# Fitting a minibinder to a peptidoglycan recognition protein

How do you cover a greasy patch of protein when its rim is polar and charged? Nonpolar side chains gain from being buried, while polar groups give up their water and need something in return. That was the problem posed by this site on a peptidoglycan recognition protein family protein from Paenibacillus, where a largely hydrophobic helix face lies among lysines and arginines.

Our target: MQRYINKRHKVRPGTRLTSGNPVFLVAHDTGNPGASADNHYTYFNGLVDRSASAQTFIDDKKILEIIPTGTGPDPAEKAWHVLYNVTTDNDRFSDDANDIALGVELCFGDKINTLEAYKRFVWYLAYCCNKWGINPRTHIPSHKQLDPARKRDVDQALATIGRR

Our starting binder, of 72 residues: MDFIDIDDDDLSEEELDELEELYDFALFTRFNPNTLFIAGIDSDGVFVAEMFRAKKKETIDKLYDRLKRRLR

Here is the predicted structure of the unmutated complex.
């Protein structure tokens, strides 16, 4: 099962997820059409001047965890993928997404085969829900749902393949 | 924690109609023999997902085939 999950952890130190295991998942898109999962690894591994990250980037070739999630031997660590001043996550889940959830990023558009990326994205969400008993009906908000004034993920990315 | 458990009987045609009406676009996967996961976008552009679990693999295989005919 987890043989499909590639790990390339960015340079640390990292901070443990305060819940231990993920309590919910946040569906993101990268907002960067054409950028691969490895492109995002390079970017976030070199990022030194702000707190921004997500655990998992998924493109049409691979599922790539750049921050430990607990799917392998390393316990889950925090990422910074939802602004802390957002209150919708607190209203729904009693804590901040950065502290108790995984950020899962769909790569899309341009040279990326978005449908293939989305197939891997769906598989990974299912894997996480099964692993940690996460209820997908109520516990996979999109970034847009958490921060609707600023964000349009994941449906903006899926609109490029949302034909029947 | 809470999956939708389906018993030894399949979903009804009414339940399948409800799923078909819910999703404007969806993909689904049988990531293990006893579960089926569906995720997509409803008519309002909201991301929605669901996981079905069954005791028998045959129940999941049958649900997969029925959904494949309806949603695609």

Every structure here was computed, and every verdict on binding is a prediction from a modeled interface, not a measurement. Each trial began from the current lead, the best design up to that point, and was judged against it.

## The binder's N-terminus

Trial 1 made two swaps, D2->N and F3->Y. The binder's D2 had only grazed target N135, and F3 had brushed C129, N130 and I134. Predicted affinity rose, and this became the current lead. N2 lay against target G133, I134 and N135, hydrogen bonding to the G133 backbone, while Y3 hydrogen bonded to N130. Both new groups can donate hydrogen bonds, which plausibly suited this polar edge, though their shares cannot be separated.

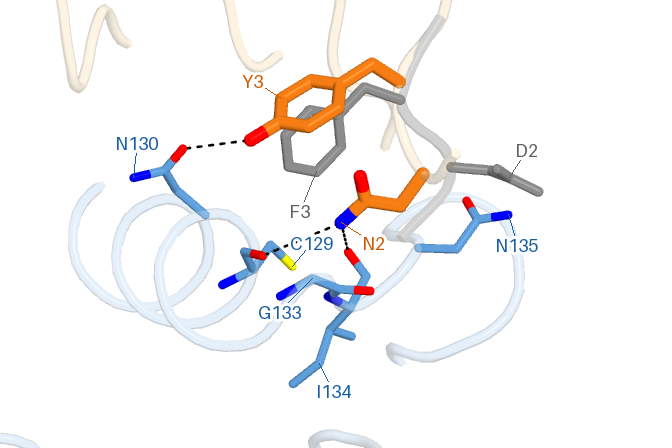
D2->N and F3->Y near target N130, G133 and N135, with old side chains gray, new ones orange and target residues blue. These views use one predicted model apiece and draw its polar contacts as dashes; the text goes by what most predictions agree on, which may be fewer bonds.

## Along the target's helix

Trial 2 tried L27->Q in the binder's first strand, where leucine had rested on target L115, Y118 and K119. The result was a better predicted binder, and we kept it. Glutamine touched the same residues, although binder N2 lost its new hydrogen bond. Perhaps a neutral amide is more comfortable than leucine beside a lysine's charged tip.

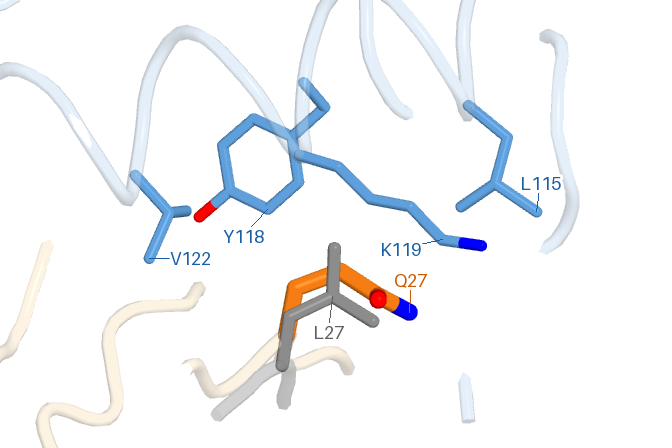
L27->Q beside target L115, Y118 and K119.

Trial 3 combined F31->L with V46->N. The binder's F31 had sat against target W123, A126, Y127 and N130, and V46 against Q145. This was a predicted gain, and both swaps were carried forward. Each new residue kept the old neighbors, and binder D44 gained a backbone hydrogen bond to target K144. Leucine may have fitted the helix more easily, or asparagine may have suited polar Q145.

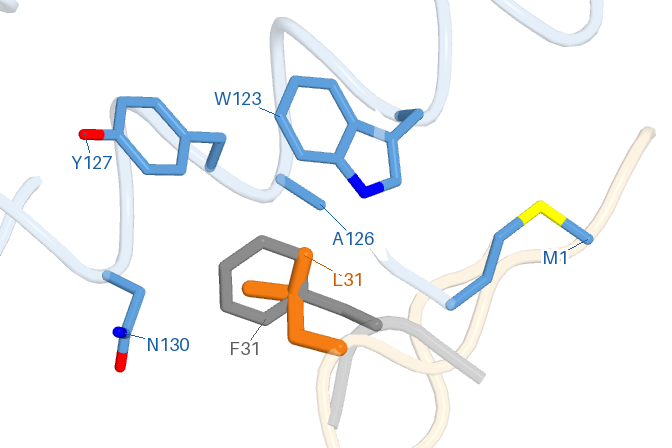
F31->L among target W123, A126, Y127 and N130.

Trial 4 made two reversals, N2->D and L31->F. Binder N2 had been touching target G133 and N135, and L31 the patch around A126. Predicted affinity fell, so the current lead stood. D2 hydrogen bonded to N135, but F31 reached the target's M1 and lost A126. The hydrogen bonds from binder Y3 to target N130 and from binder R30 to target M1 also went. Either swap could have been responsible.

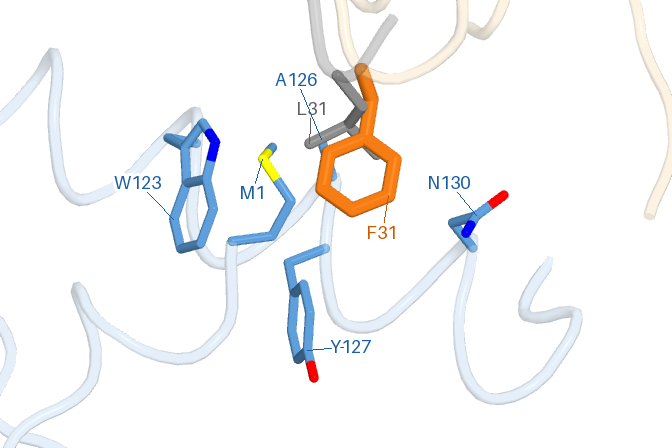
L31->F near target M1, W123, A126 and Y127.

## The third strand and the target's loop

Trial 5 was A49->D, at a binder alanine nestled against target P136. The predicted loss was large, and the variant could not be placed on the target with confidence. We therefore had no new contacts to read. Most likely, a carboxylate was too large and too costly to strip of water in this nonpolar spot.

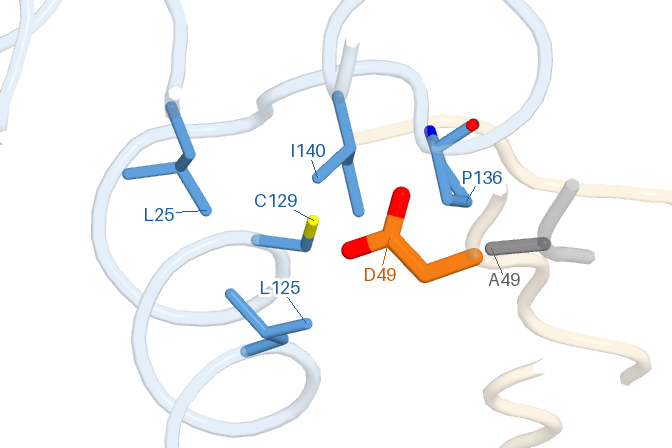
A49->D, with the variant laid onto the earlier design's pose, near target L125, C129, P136 and I140.

Trial 6 paired E50->Q with K62->R. Binder E50 had formed a salt bridge with target R137, while K62, in the second helix, had no lasting target contact. The variant was predicted to bind better and became the current lead. Q50 still leaned on R137 without the salt bridge, and R62 made no stable contact. Elsewhere, binder F25 gained a backbone hydrogen bond to target Y118. An exposed salt bridge can be worth little, but the contacts do not clearly explain this gain.

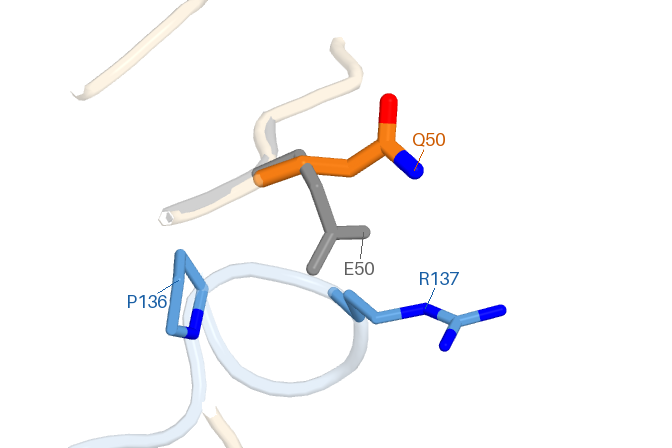
E50->Q beside target P136 and R137.

## The helix face and its flank

Trial 7 tested L31->F alone, replacing the binder leucine that touched target W123, A126, Y127 and N130. Predicted affinity fell sharply. The ring kept the other neighbors but lost A126, and binder R30 lost its backbone hydrogen bond to target M1. Here we could blame a single swap. Phenylalanine had reached A126 in the starting design, but in this setting the rigid ring apparently seated less well than leucine.

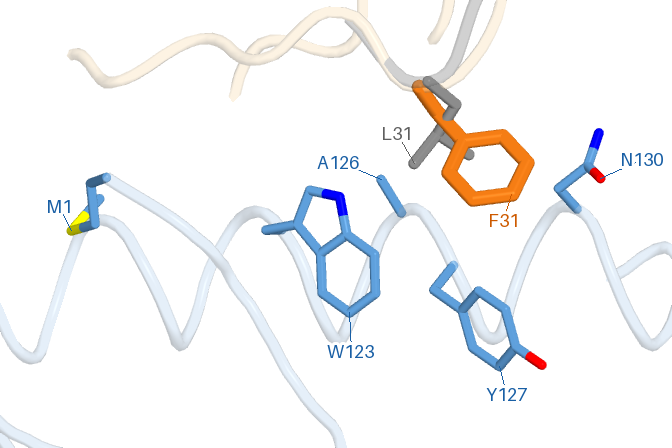
L31->F against target W123, A126, Y127 and N130.

Trial 8 brought F25->M and G40->F. Binder F25 had contacted target L158, A159 and R163, with its backbone bonded to Y118, which G40 only skimmed. This was a far poorer predicted binder. M25 kept the hydrogen bond and L158 but gave up A159 and R163, while F40 hardly reached Y118. The lost contacts may have mattered, or a bulky ring in place of glycine may have strained the binder's second strand.

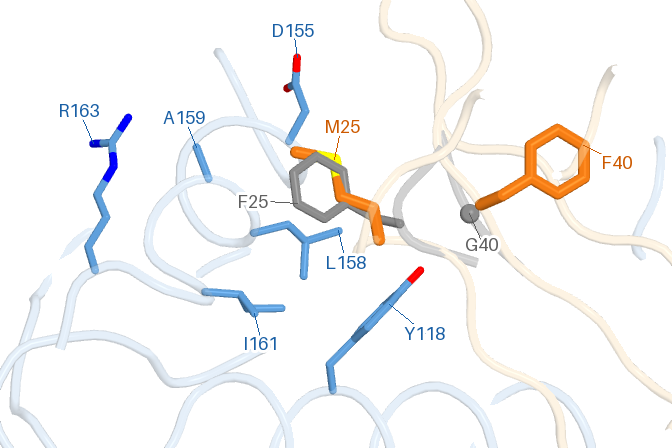
F25->M and G40->F near target Y118, L158, A159 and R163.

Trial 9 took F25->Q with F28->M, removing the same binder ring from target L158, A159 and R163, along with one that had no regular target contact. Predicted affinity was essentially unchanged, and we stayed with the current lead. Q25 kept the backbone bond to Y118 and hydrogen bonded to the L158 backbone, while M28 remained uninvolved. A polar contact perhaps made up for lost packing. The ring at 25 thus looked dispensable, casting some suspicion on G40->F in the previous trial.

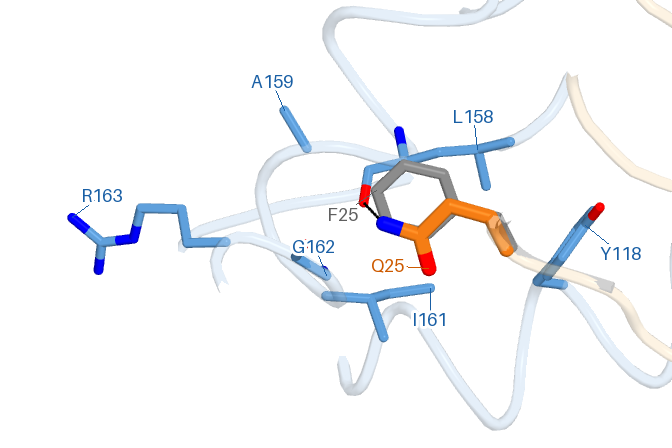
F25->Q near target Y118, L158, A159 and R163.

## The center and its neighboring loops

Trial 10 combined M1->F and F37->Y. The binder's M1 had lain against target C129, N130, G133 and P136, with a backbone hydrogen bond to G133. Its F37 had covered V122, L125, A126 and P136. The pair gave a large predicted loss. F1 found no stable hold, whereas Y37 kept the same neighbors. Losing the terminal anchor could explain this, as could burying a hydroxyl among nonpolar groups.

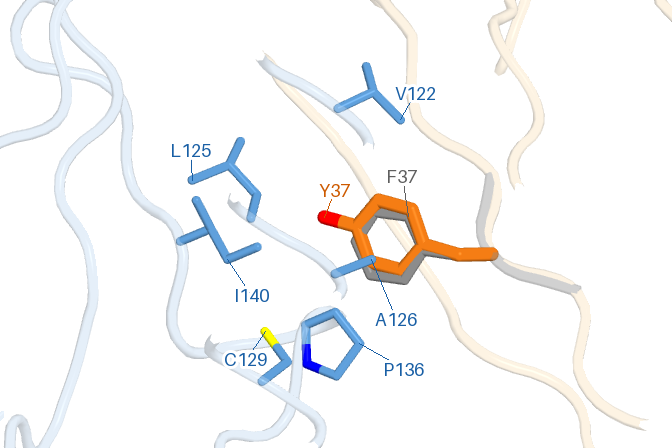
F37->Y among target V122, L125, A126 and P136.

Trial 11 made M1->S and R30->L, changing that same binder methionine and the arginine whose backbone bonded to the target's own M1. The design was predicted to bind worse. L30 preserved the backbone bond, but S1 merely brushed target N135 and R137, and binder L31 lost W123. Methionine's long, flexible chain probably held this end in place, although neither of its replacements was tested alone.

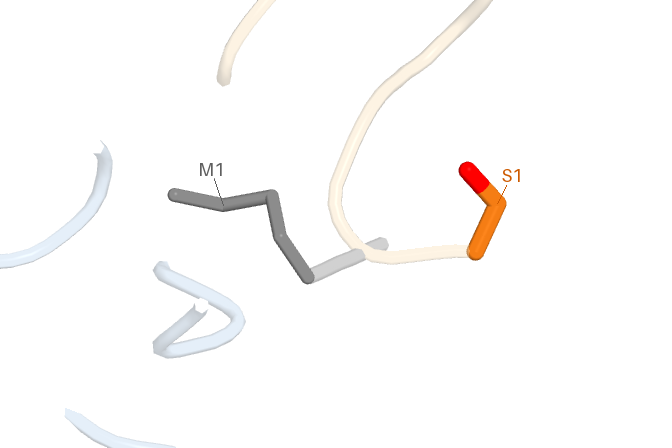
M1->S, with the old binder laid onto the new pose and no target residue close enough to be drawn.

## Around the helix's aromatic residues

Trial 12 joined L31->F to S43->K. Binder L31 had occupied its patch around target A126, and S43, in a loop, had no consistent partner. Predicted affinity fell steeply. K43 found no partner either, while F31 retained only Y127 and N130, and binder R30's backbone bond disappeared. Given trial 7, the ring alone could have accounted for this.

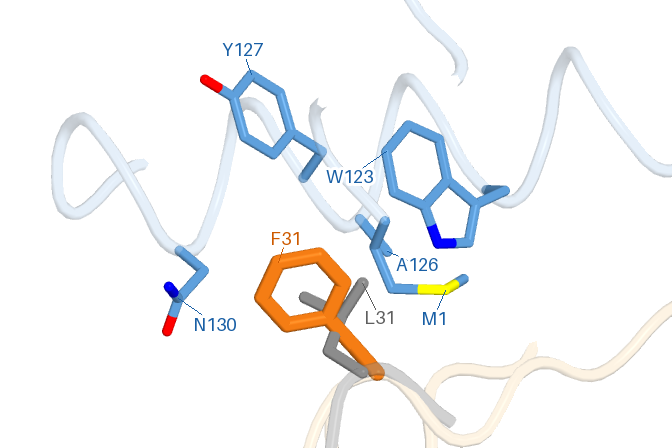
L31->F near target W123, A126, Y127 and N130.

Trial 13 was Q27->R, where the binder's glutamine had been touching target Y118, K119 and V122. The outcome was a predicted loss. Arginine kept those contacts but brought its positive charge close to K119, and binder R30's backbone bond was again missing. Charge repulsion is the natural inference, and it fits glutamine's advantage as a polar but neutral residue.

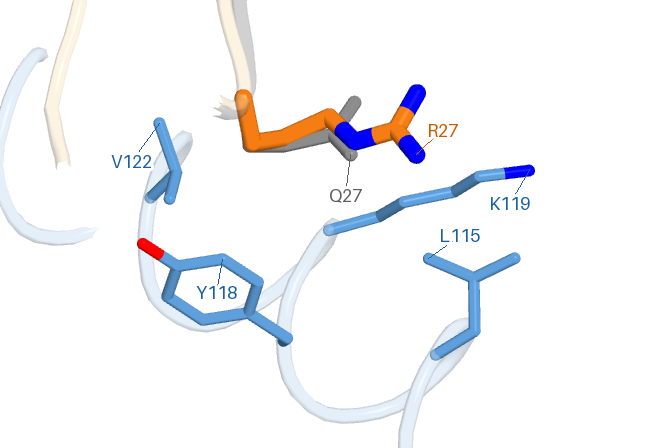
Q27->R beside target Y118, K119 and V122.

Trial 14 reversed both swaps of trial 3, with L31->F beside target A126 and N46->V at the binder asparagine touching target Q145. It produced a poorer predicted binder. V46 still met Q145, but F31 again missed A126. Binder T29 left target V122 and W123, and binder F47 lost its backbone hydrogen bond to Q145. The fall was smaller than with the ring alone, so we could not infer that valine did harm.

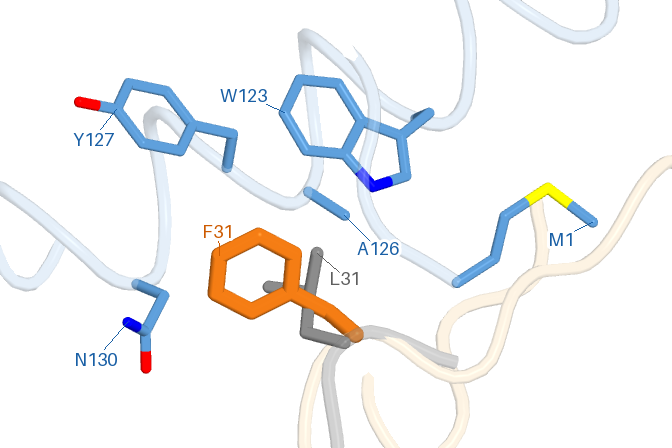
L31->F beside target W123, A126 and Y127.

Trial 15 coupled L31->F with Q50->E, at the binder residues resting on target A126 and R137, respectively. Predicted affinity fell. E50 restored the salt bridge, while F31 touched target M1, W123 and Y127 but neither A126 nor N130. This loss was also milder than in trial 7, so the ring remained the likely cause, and glutamate may even have softened it.

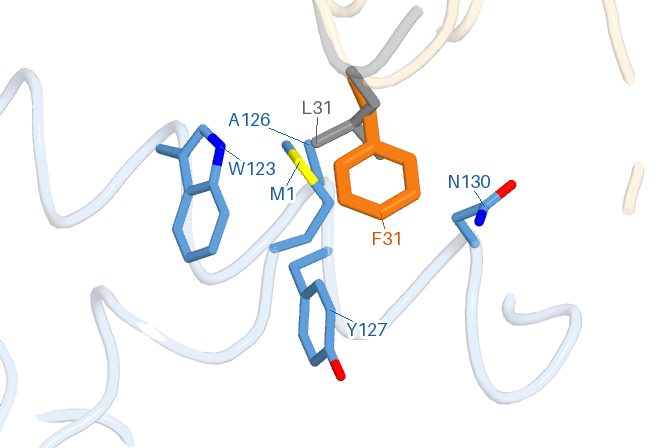
L31->F near target M1, W123, Y127 and N130.

## The second strand and the terminus

Trial 16 made N2->S and F37->A. Binder N2 had touched target N135, and F37 had spanned V122, L125, A126 and P136. The variant was predicted to bind much worse. S2 hydrogen bonded to target R137, but A37 scarcely reached A126. Removing the ring probably left a hollow in the hydrophobic center, though the serine's part was not isolated.

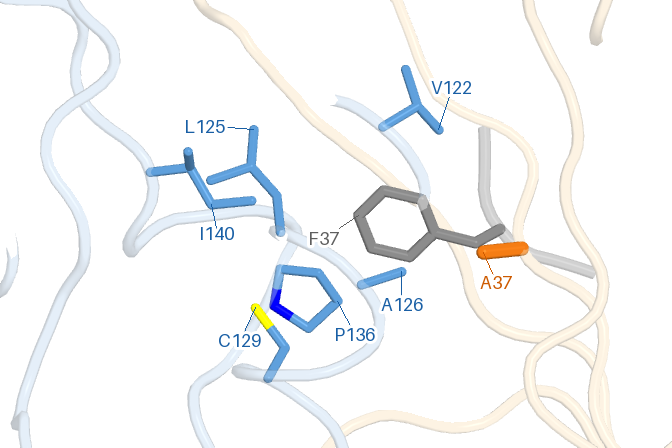
F37->A near target V122, L125, A126 and P136.

## What the target wants

The best design overall came from trial 6 and carried D2->N, F3->Y, L27->Q, F31->L, V46->N, E50->Q and K62->R. It had a confidently modeled interface and was predicted to bind far better than the start.

Its sequence: MNYIDIDDDDLSEEELDELEELYDFAQFTRLNPNTLFIAGIDSDGNFVAQMFRAKKKETIDRLYDRLKRRLR

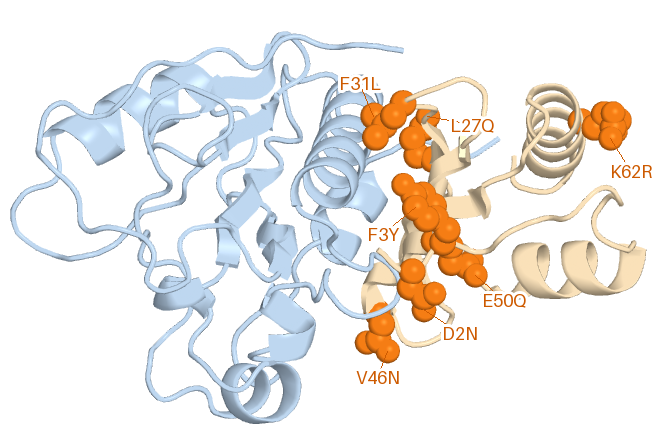
The whole final complex, with the target pale blue, the binder pale orange and side chains that differ from the start as orange spheres.

The predictions favor a closely fitted nonpolar center. That means binder F37 over target V122, L125, A126 and P136, a small A49 against P136, and leucine at 31 against W123, A126 and Y127. Methionine at binder position 1 appears to anchor the end near target G133. Binder A39, I41 and F47 also carry the interface, with F47 reaching target F121, L125 and I140, but they were never varied.

At the rim, the predictions lean toward neutral polar side chains, most clearly binder Q27 beside target K119. Binder N2, Y3, N46 and Q50 arrived in paired swaps, so their individual value is less certain, and position 25 seemed to accept either phenylalanine or glutamine.

The clearest things to avoid in the binder are aspartate at 49, phenylalanine at 31 and positive charge at 27. On weaker evidence, the predictions also discourage replacing M1, shrinking F37 or giving it a hydroxyl, and adding bulk at G40.